# Designing a minibinder for a Nocardia DUF6907 protein

The target, a DUF6907 domain-containing protein from Nocardia: MLVCPEWCVDHREAPDASAPDEDAAHWGPKRTLVIPPPPGADETSVVVQACAFDDFGSRWCCVDLVLPDEDWVQLPQSLAYRAATLLVSAADTCDAVGAVAGPCPSWCESGRRAHPDDGSALHSSQKTLLRSDEPSERDLLSVQVFADDEKGARTTNIDLWLQSGVVTLTADQARLLAGLIQDEAKRLPPVKR

The starting binder, 63 residues long: MRRSRAEKYRKRRRRRRTQDEIIDEFAEAIESGSFGEAKRSHKFSEEQIDRLAMLALSRLANR

The two are predicted to dock like this:
Amino acid sequence: MLVCPEWCVDHREAPDASAPDEDAAHWGPKRTLVIPPPPGADETSVVVQACAFDDFGSRWCCVDLVLPDEDWVQLPQSLAYRAATLLVSAADTCDAVGAVAGPCPSWCESGRRAHPDDGSALHSSQKTLLRSDEPSERDLLSVQVFADDEKGARTTNIDLWLQSGVVTLTADQARLLAGLIQDEAKRLPPVKR
Amino acid sequence: MRRSRAEKYRKRRRRRRTQDEIIDEFAEAIESGSFGEAKRSHKFSEEQIDRLAMLALSRLANR
Repeated sequence: MLVCPEWCVDHREAPDASAPDEDAAHWGPKRTLVIPPPPGADETSVVVQACAFDDFGSRWCCVDLVLPDEDWVQLPQSLAYRAATLLVSAADTCDAVGAVAGPCPSWCESGRRAHPDDGSALHSSQKTLLRSDEPSERDLLSVQVFADDEKGARTTNIDLWLQSGVVTLTADQARLLAGLIQDEAKRLPPVKR
Repeated sequence: MRRSRAEKYRKRRRRRRTQDEIIDEFAEAIESGSFGEAKRSHKFSEEQIDRLAMLALSRLANR
């Protein structure tokens, strides 16, 4: 008989009272990062939430990442920490780049066609994937850094892709999201050896 | 074969296309002259569209 996690603020009880720890679910508080829109665009957000799912006396815990339109990924504790590390590394990559257009950043993989001579260019990093340990599962998420040169200025951003949705983050927003993920991952019980 | 809870939850929803599949869609649309239709079928921002277009063009150049 499994008890509610101490962080549980919402739950679904097992449908069969004679098997009280079969197919139950528990949710922690939602933590929301709101992304202010550029002019003329809709606001978006990322929700981070601790979850636990009970199945035949076992409990599986994860951090849920959710974009609008039910585009989500569920990260076991170790993968949640790795996702946060990917976001911080991308933010560090952004901060290492100046605000003035110039030579390709060292991480740039864009071809010559993306770098016209007129000071307009779009630079992209290699995509970094977070994979599930399950061999039949597709990638959980990806992170990629972009630098956009326009009229002598350079702006950097991070695209976080879950399934088919994307959120575009500044370095500061990526660090905030990484912190939310880490905070929720800490709520989960440690994985035994 | 045992499955995780996340795997079971994903199977209840229709599988969504990945970024790679969306990039391939845009690459095909560029070749066929239907980029405008592809763009309108998604809710990406203009900046996200520019990045997808660049990634799609890179795929075409590397085929």

The site lies largely on the target's strands, where Leu122, Phe146, Trp161 and Val166 offer nonpolar surface alongside Asp148, Asp159 and Thr168. Target loops add Asp69, Glu70, Lys127, Arg138 and Ser164, and the binder's first helix lies by target Phe53 and Trp72.

All structures and outcomes here are model predictions, so experiments might show different effects on binding. Each mutant is built from and compared with the incumbent, the best design so far, and every swap is in the binder.

1. Binder Asp50, in helix 4, only grazes target Leu122. What does reversing its charge with Asp50Lys do? Computed binding goes up, and the mutant becomes the incumbent. Lys50 forms a salt bridge with target Asp148, so a long, positive side chain probably suits this acidic spot better than a short, negative one.

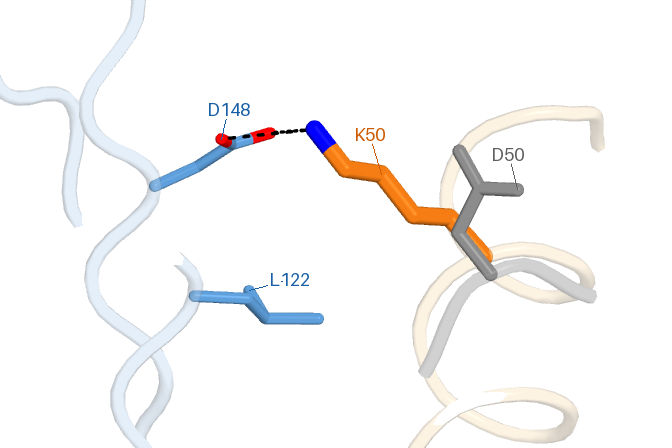
Asp50Lys with target Leu122 and Asp148, showing the old side chain in gray, the new one in orange and target residues in blue. Dashes in these pictures mark polar contacts in a single prediction; the text goes by what most predictions agree on, which may be fewer bonds.

2. In a binder loop, Arg16 hydrogen-bonds to the backbone of target Asp69 and Glu70, rests against Asp71 and Gln163, and bonds through its own backbone to Arg138. How does Arg16Lys fare? Predicted binding is about the same, and the incumbent stays. Lysine keeps the links to target Asp69, Arg138 and Gln163, which suggests that arginine's extra contacts add little.

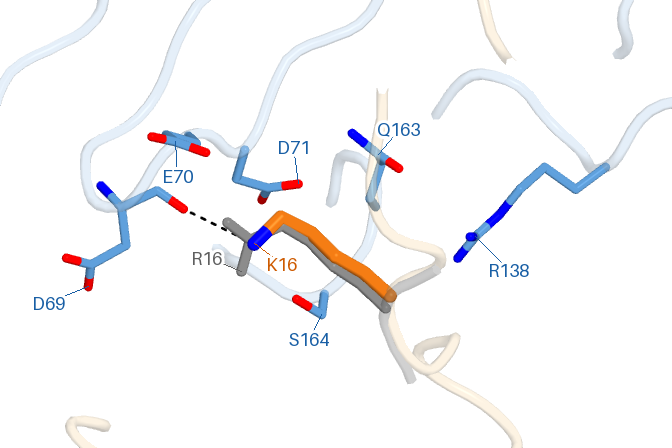
Arg16Lys among target Asp69, Glu70, Asp71, Arg138 and Gln163.

3. Binder Arg10 leans on target Trp72, and binder Leu55 brushes Gln144 and Phe146. Binder Arg51 lies against target Leu122 and Phe146, forms a salt bridge with Asp159 and hydrogen-bonds to Thr168. What follows from combining Arg10Lys, Arg51Val and Leu55Glu? The mutant is expected to be a far weaker binder and is dropped. Val51 keeps the nonpolar contacts but loses both polar partners, and Lys10 hardly reaches the target. New salt bridges, from binder Glu55 to target Arg113 and binder Lys50 to target Glu150, do not compensate. Losing Arg51 is a plausible cause, although the three swaps cannot be separated.

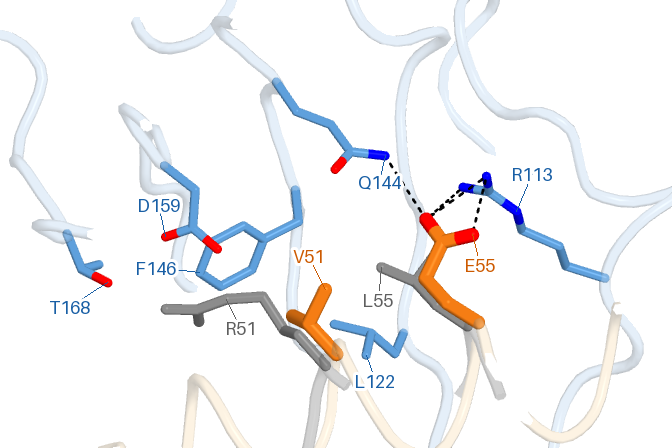
Arg51Val and Leu55Glu with target Arg113, Leu122, Phe146, Asp159 and Thr168.

4. Binder Arg17, in the loop, makes only glancing contact with target Arg138, Gln163 and Ser164. What is the effect of Arg17Pro? The swap is predicted to stabilize the complex and is carried forward. Pro17 sits against target Ser164 and makes a backbone hydrogen bond to it. Proline restricts backbone rotation, so it may hold the loop in a shape that fits the target.

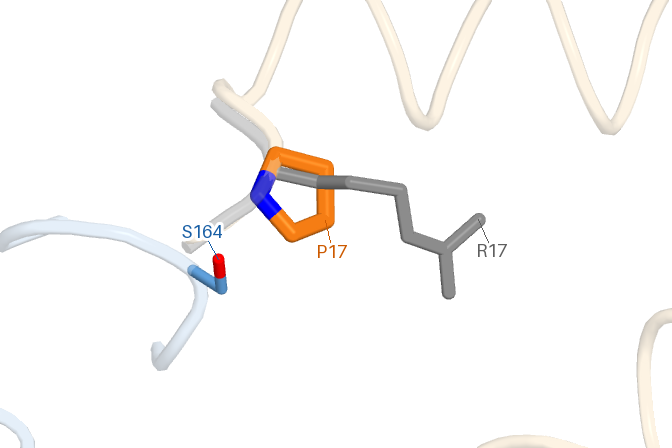
Arg17Pro beside target Ser164.

5. Binder Arg14 has no steady partner, while binder Gln19 hydrogen-bonds to target Lys127 and touches Trp161. Binder Met54 lies against target Ser110, Ala114, Leu122 and Phe146. How do Arg14Ala, Gln19Pro and Met54Phe do together? The combination is predicted to improve binding and becomes the incumbent. Ala14 makes no contact, Pro19 keeps target Trp161 without the hydrogen bond, and Phe54 meets target Ser110 and Leu122. Binder Thr18 also gains contact with target Arg138. Proline may steady the start of helix 2, or the aromatic ring may fit well, but no single swap can take the credit.

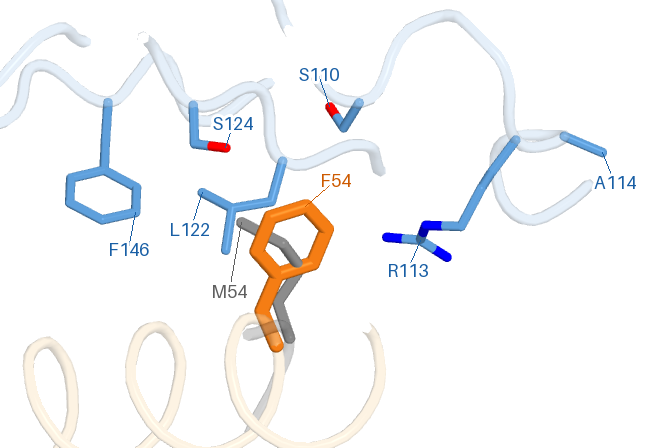
Met54Phe with target Ser110, Ala114, Leu122 and Phe146.

6. Binder Arg2 skims target Ser58, binder Glu28 has no lasting contact, and binder Arg16 engages target Asp69, Glu70, Arg138 and Gln163. What comes of Arg2Ser, Arg16Lys and Glu28Asn? Computed binding holds level, so none is kept. Ser2 and Asn28 stay clear of the target, and Lys16 reproduces arginine's contacts, leaving the interface much as it was.

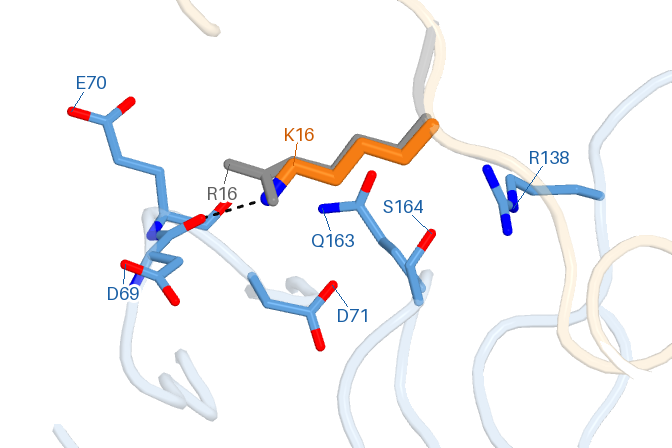
Arg16Lys near target Asp69, Glu70, Arg138 and Gln163.

7. Binder Arg16 has those same partners, with proline now next to it in the chain. What does Arg16Lys alone do in this setting? The mutant is expected to bind about as well as the incumbent, which remains. Lys16 gives up the bond to target Glu70 and picks up contact with Ser164. Either long, basic side chain seems to serve.

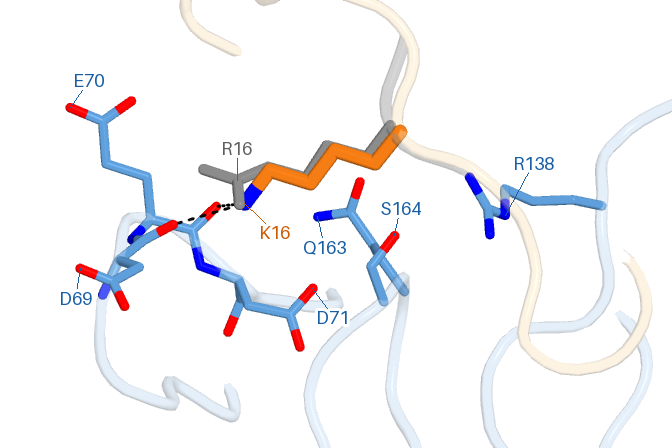
Arg16Lys with target Asp69, Glu70, Arg138, Gln163 and Ser164.

8. Binder Ser58, in helix 4, just reaches target Arg113. Does lengthening it with Ser58Gln matter? Predicted binding hardly moves, and the swap is left behind. Gln58 rests on target Ser110, and elsewhere binder Arg5 gains a hydrogen bond to the backbone of target Asp54. Polar contacts like these may do little more than replace contacts with water.

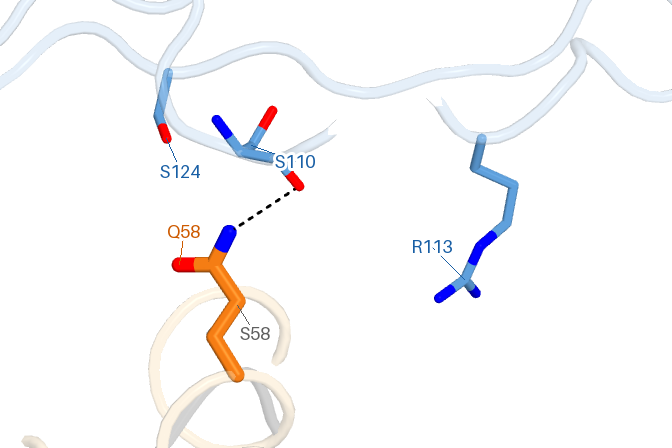
Ser58Gln with target Ser110, Arg113 and Ser124.

9. Binder Ser45, in the loop before helix 4, has no regular contact with the target. What happens with Ser45Thr? The complex is predicted to be about as stable as before, and the incumbent stands. Threonine, larger by a methyl group, touches target Pro38, apparently too small an addition to matter.

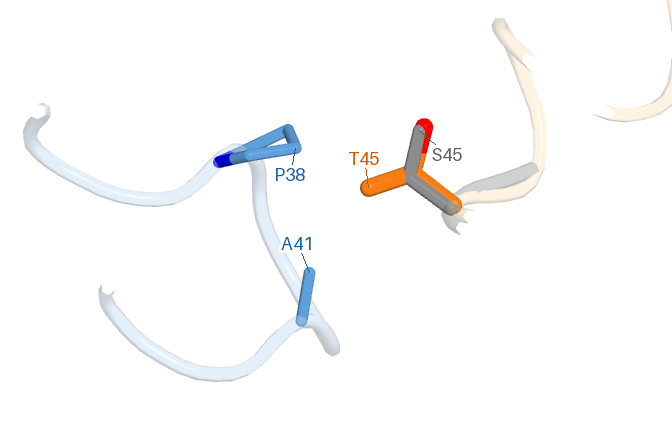
Ser45Thr near target Pro38 and Ala41.

10. Binder Arg5 rests on target Phe53, binder Glu47 has no steady partner, and binder Arg51 holds target Leu122, Phe146, Asp159 and Thr168. Where do Arg5Phe, Glu47Lys and Arg51Leu lead? Computed binding goes down sharply, and the mutant is discarded. The binder shifts on the target, with Phe5 meeting a patch around target Pro15 and Asp23, and Lys47 reaching target Phe146 and Asn157. Leu51, like valine earlier, keeps the nonpolar contacts but loses target Asp159 and Thr168. That shared loss points to the arginine's charged tip, though other swaps accompany it both times.

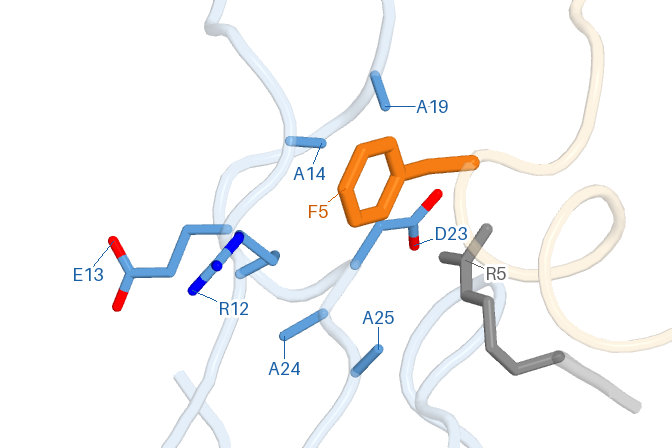
Arg5Phe with target Glu13, Ala14, Asp23 and Ala24, the old binder laid onto the new pose.

11. Binder Leu57 is in helix 4 but makes no sustained contact with the target. How does Leu57Lys compare? Predicted binding is essentially unchanged, and leucine stays. Lys57 finds no partner either, which probably explains why a charge is tolerated here.

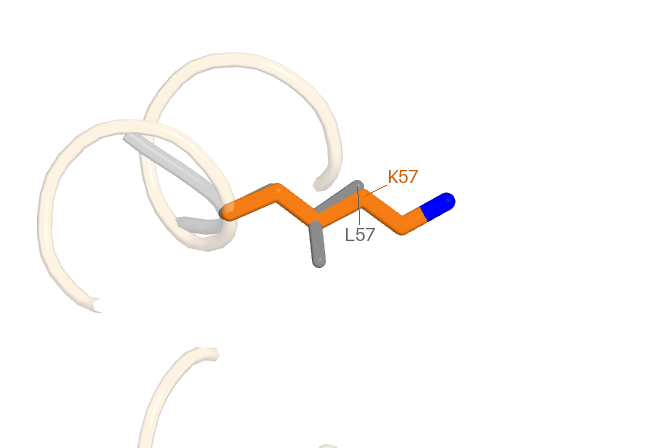
Leu57Lys, with no target residue close enough to be drawn.

12. Binder Arg2 grazes target Ser58, binder Arg10 now forms a salt bridge with target Glu137, and binder Arg16 has its usual loop partners. What do Arg2His, Arg10Met and Arg16Lys bring? The mutant is expected to be neither a stronger nor a weaker binder and is not adopted. His2 and Met10 have no steady contacts, while Lys16 preserves those of arginine. The bridge to target Glu137 looks dispensable.

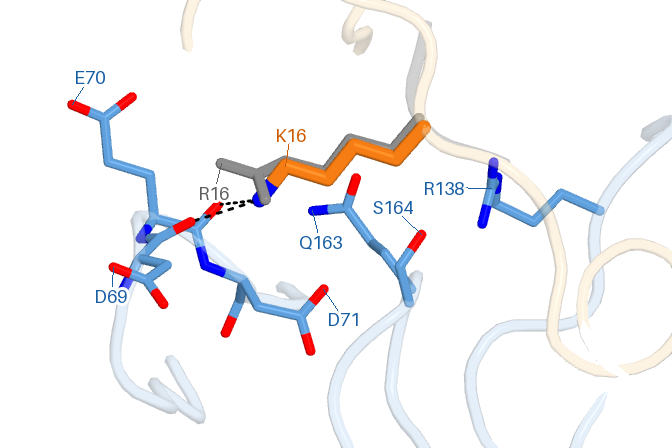
Arg16Lys beside target Asp69, Glu70, Arg138 and Gln163.

13. Binder Glu7, in helix 1, sits near another negative charge, target Glu134. What results from Glu7Ile? Computed binding stays about where it was, as does the incumbent. Ile7 lightly touches target Trp60 and the binder repositions, gaining a salt bridge from its Arg13 to target Glu70 and losing one from its Lys8 to target Asp55. These changes may cancel, or the original repulsion may be minor.

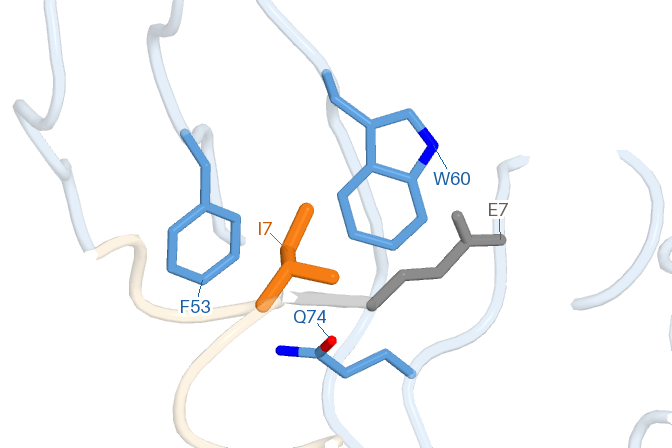
Glu7Ile with target Phe53, Trp60 and Gln74, the old binder superimposed on the new pose.

14. Binder Arg13, in the loop, lies against target Trp72. What does shortening it with Arg13Ser do? No real change in binding is predicted, and the swap is not kept. Ser13 is out of contact, the binder shifts, and its Lys8 and Arg10 lose their salt bridges, while its Ala6 meets target Phe53. This end of the binder seems to have several comparable arrangements.

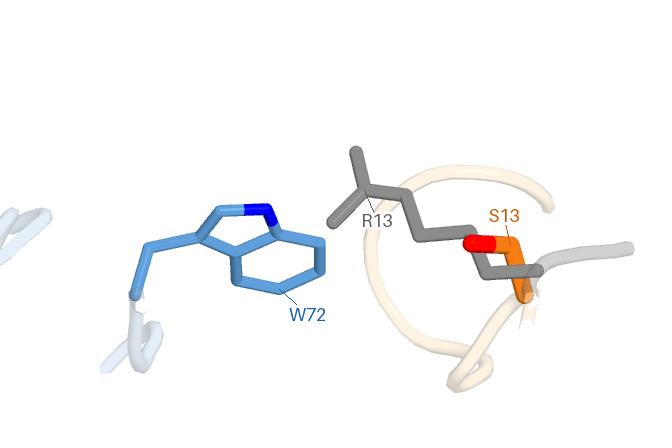
Arg13Ser beside target Trp72.

15. Binder Arg10 pairs with target Glu137. What if Arg10Gly removes the side chain altogether? Computed binding is again similar, so the incumbent holds. Gly10 has no steady target contact. Together with the methionine result, this suggests that Arg10Lys is not the main trouble in the third mutant.

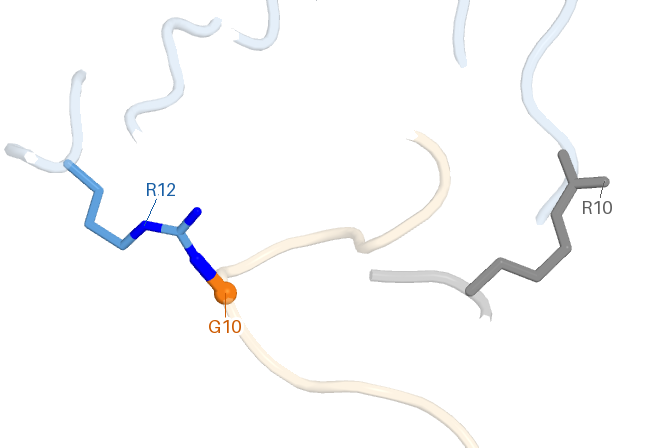
Arg10Gly with target Arg12, the old binder laid onto the new pose.

16. In helix 1, binder Ala6 has no steady partner, Glu7 is near target Glu134, and binder Lys8 forms a salt bridge with target Asp55. How do Ala6Asp, Glu7Asp and Lys8Ala fare? They leave the predicted stability of the complex about even and are not carried forward. The binder shifts, Asp6 touches target Trp72, and Asp7 and Ala8 make no lasting contact. Binder Arg3 now meets target Asp55, another sign that contacts in this region may be interchangeable.

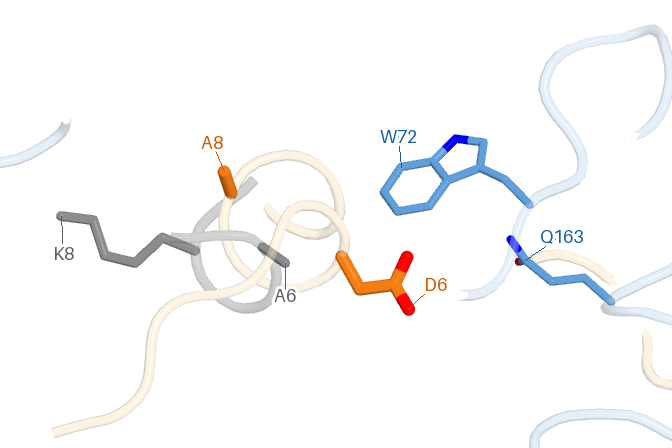
Lys8Ala and Ala6Asp with target Trp72 and Gln163, the old binder superimposed on the new pose.

The best design overall is the fifth mutant, which carries Arg14Ala, Arg17Pro, Gln19Pro, Asp50Lys and Met54Phe. It is expected to be a far stronger binder than the starting design, and its interface is modelled with confidence.

Its sequence: MRRSRAEKYRKRRARRPTPDEIIDEFAEAIESGSFGEAKRSHKFSEEQIKRLAFLALSRLANR

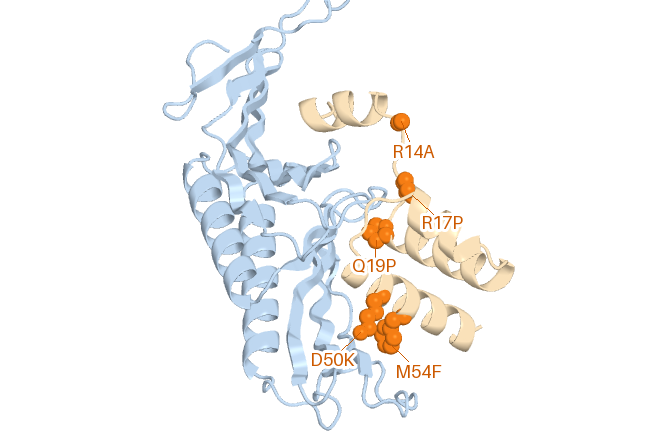
The whole final complex, with the target in pale blue, the binder in pale orange and the side chains that differ from the start as orange spheres.

The predictions favor long, positive side chains where helix 4 meets the target's strand aspartates: lysine at binder position 50 for Asp148, and arginine at 51 for Asp159 and Thr168. In the binder loop they favor proline at 17, against target Ser164, and accept arginine or lysine at 16. Binder Ala14, Pro19 and Phe54 are supported only as a group.

In the modelled complex, binder Pro19, Ile22, Phe44 and Leu52 give target Trp161 nonpolar cover, binder Asp20 pairs with target Lys127, and binder Gln48 hydrogen-bonds to target Thr168. Of these, only position 19 is varied, so the case for the others rests on the structure alone.

The tested positions 2, 6, 7, 8, 10, 13, 28, 45, 57 and 58 each accept a swap with little predicted effect. The main thing to avoid appears to be a nonpolar replacement for binder Arg51, the feature shared by both large computed losses, although it is never tested alone.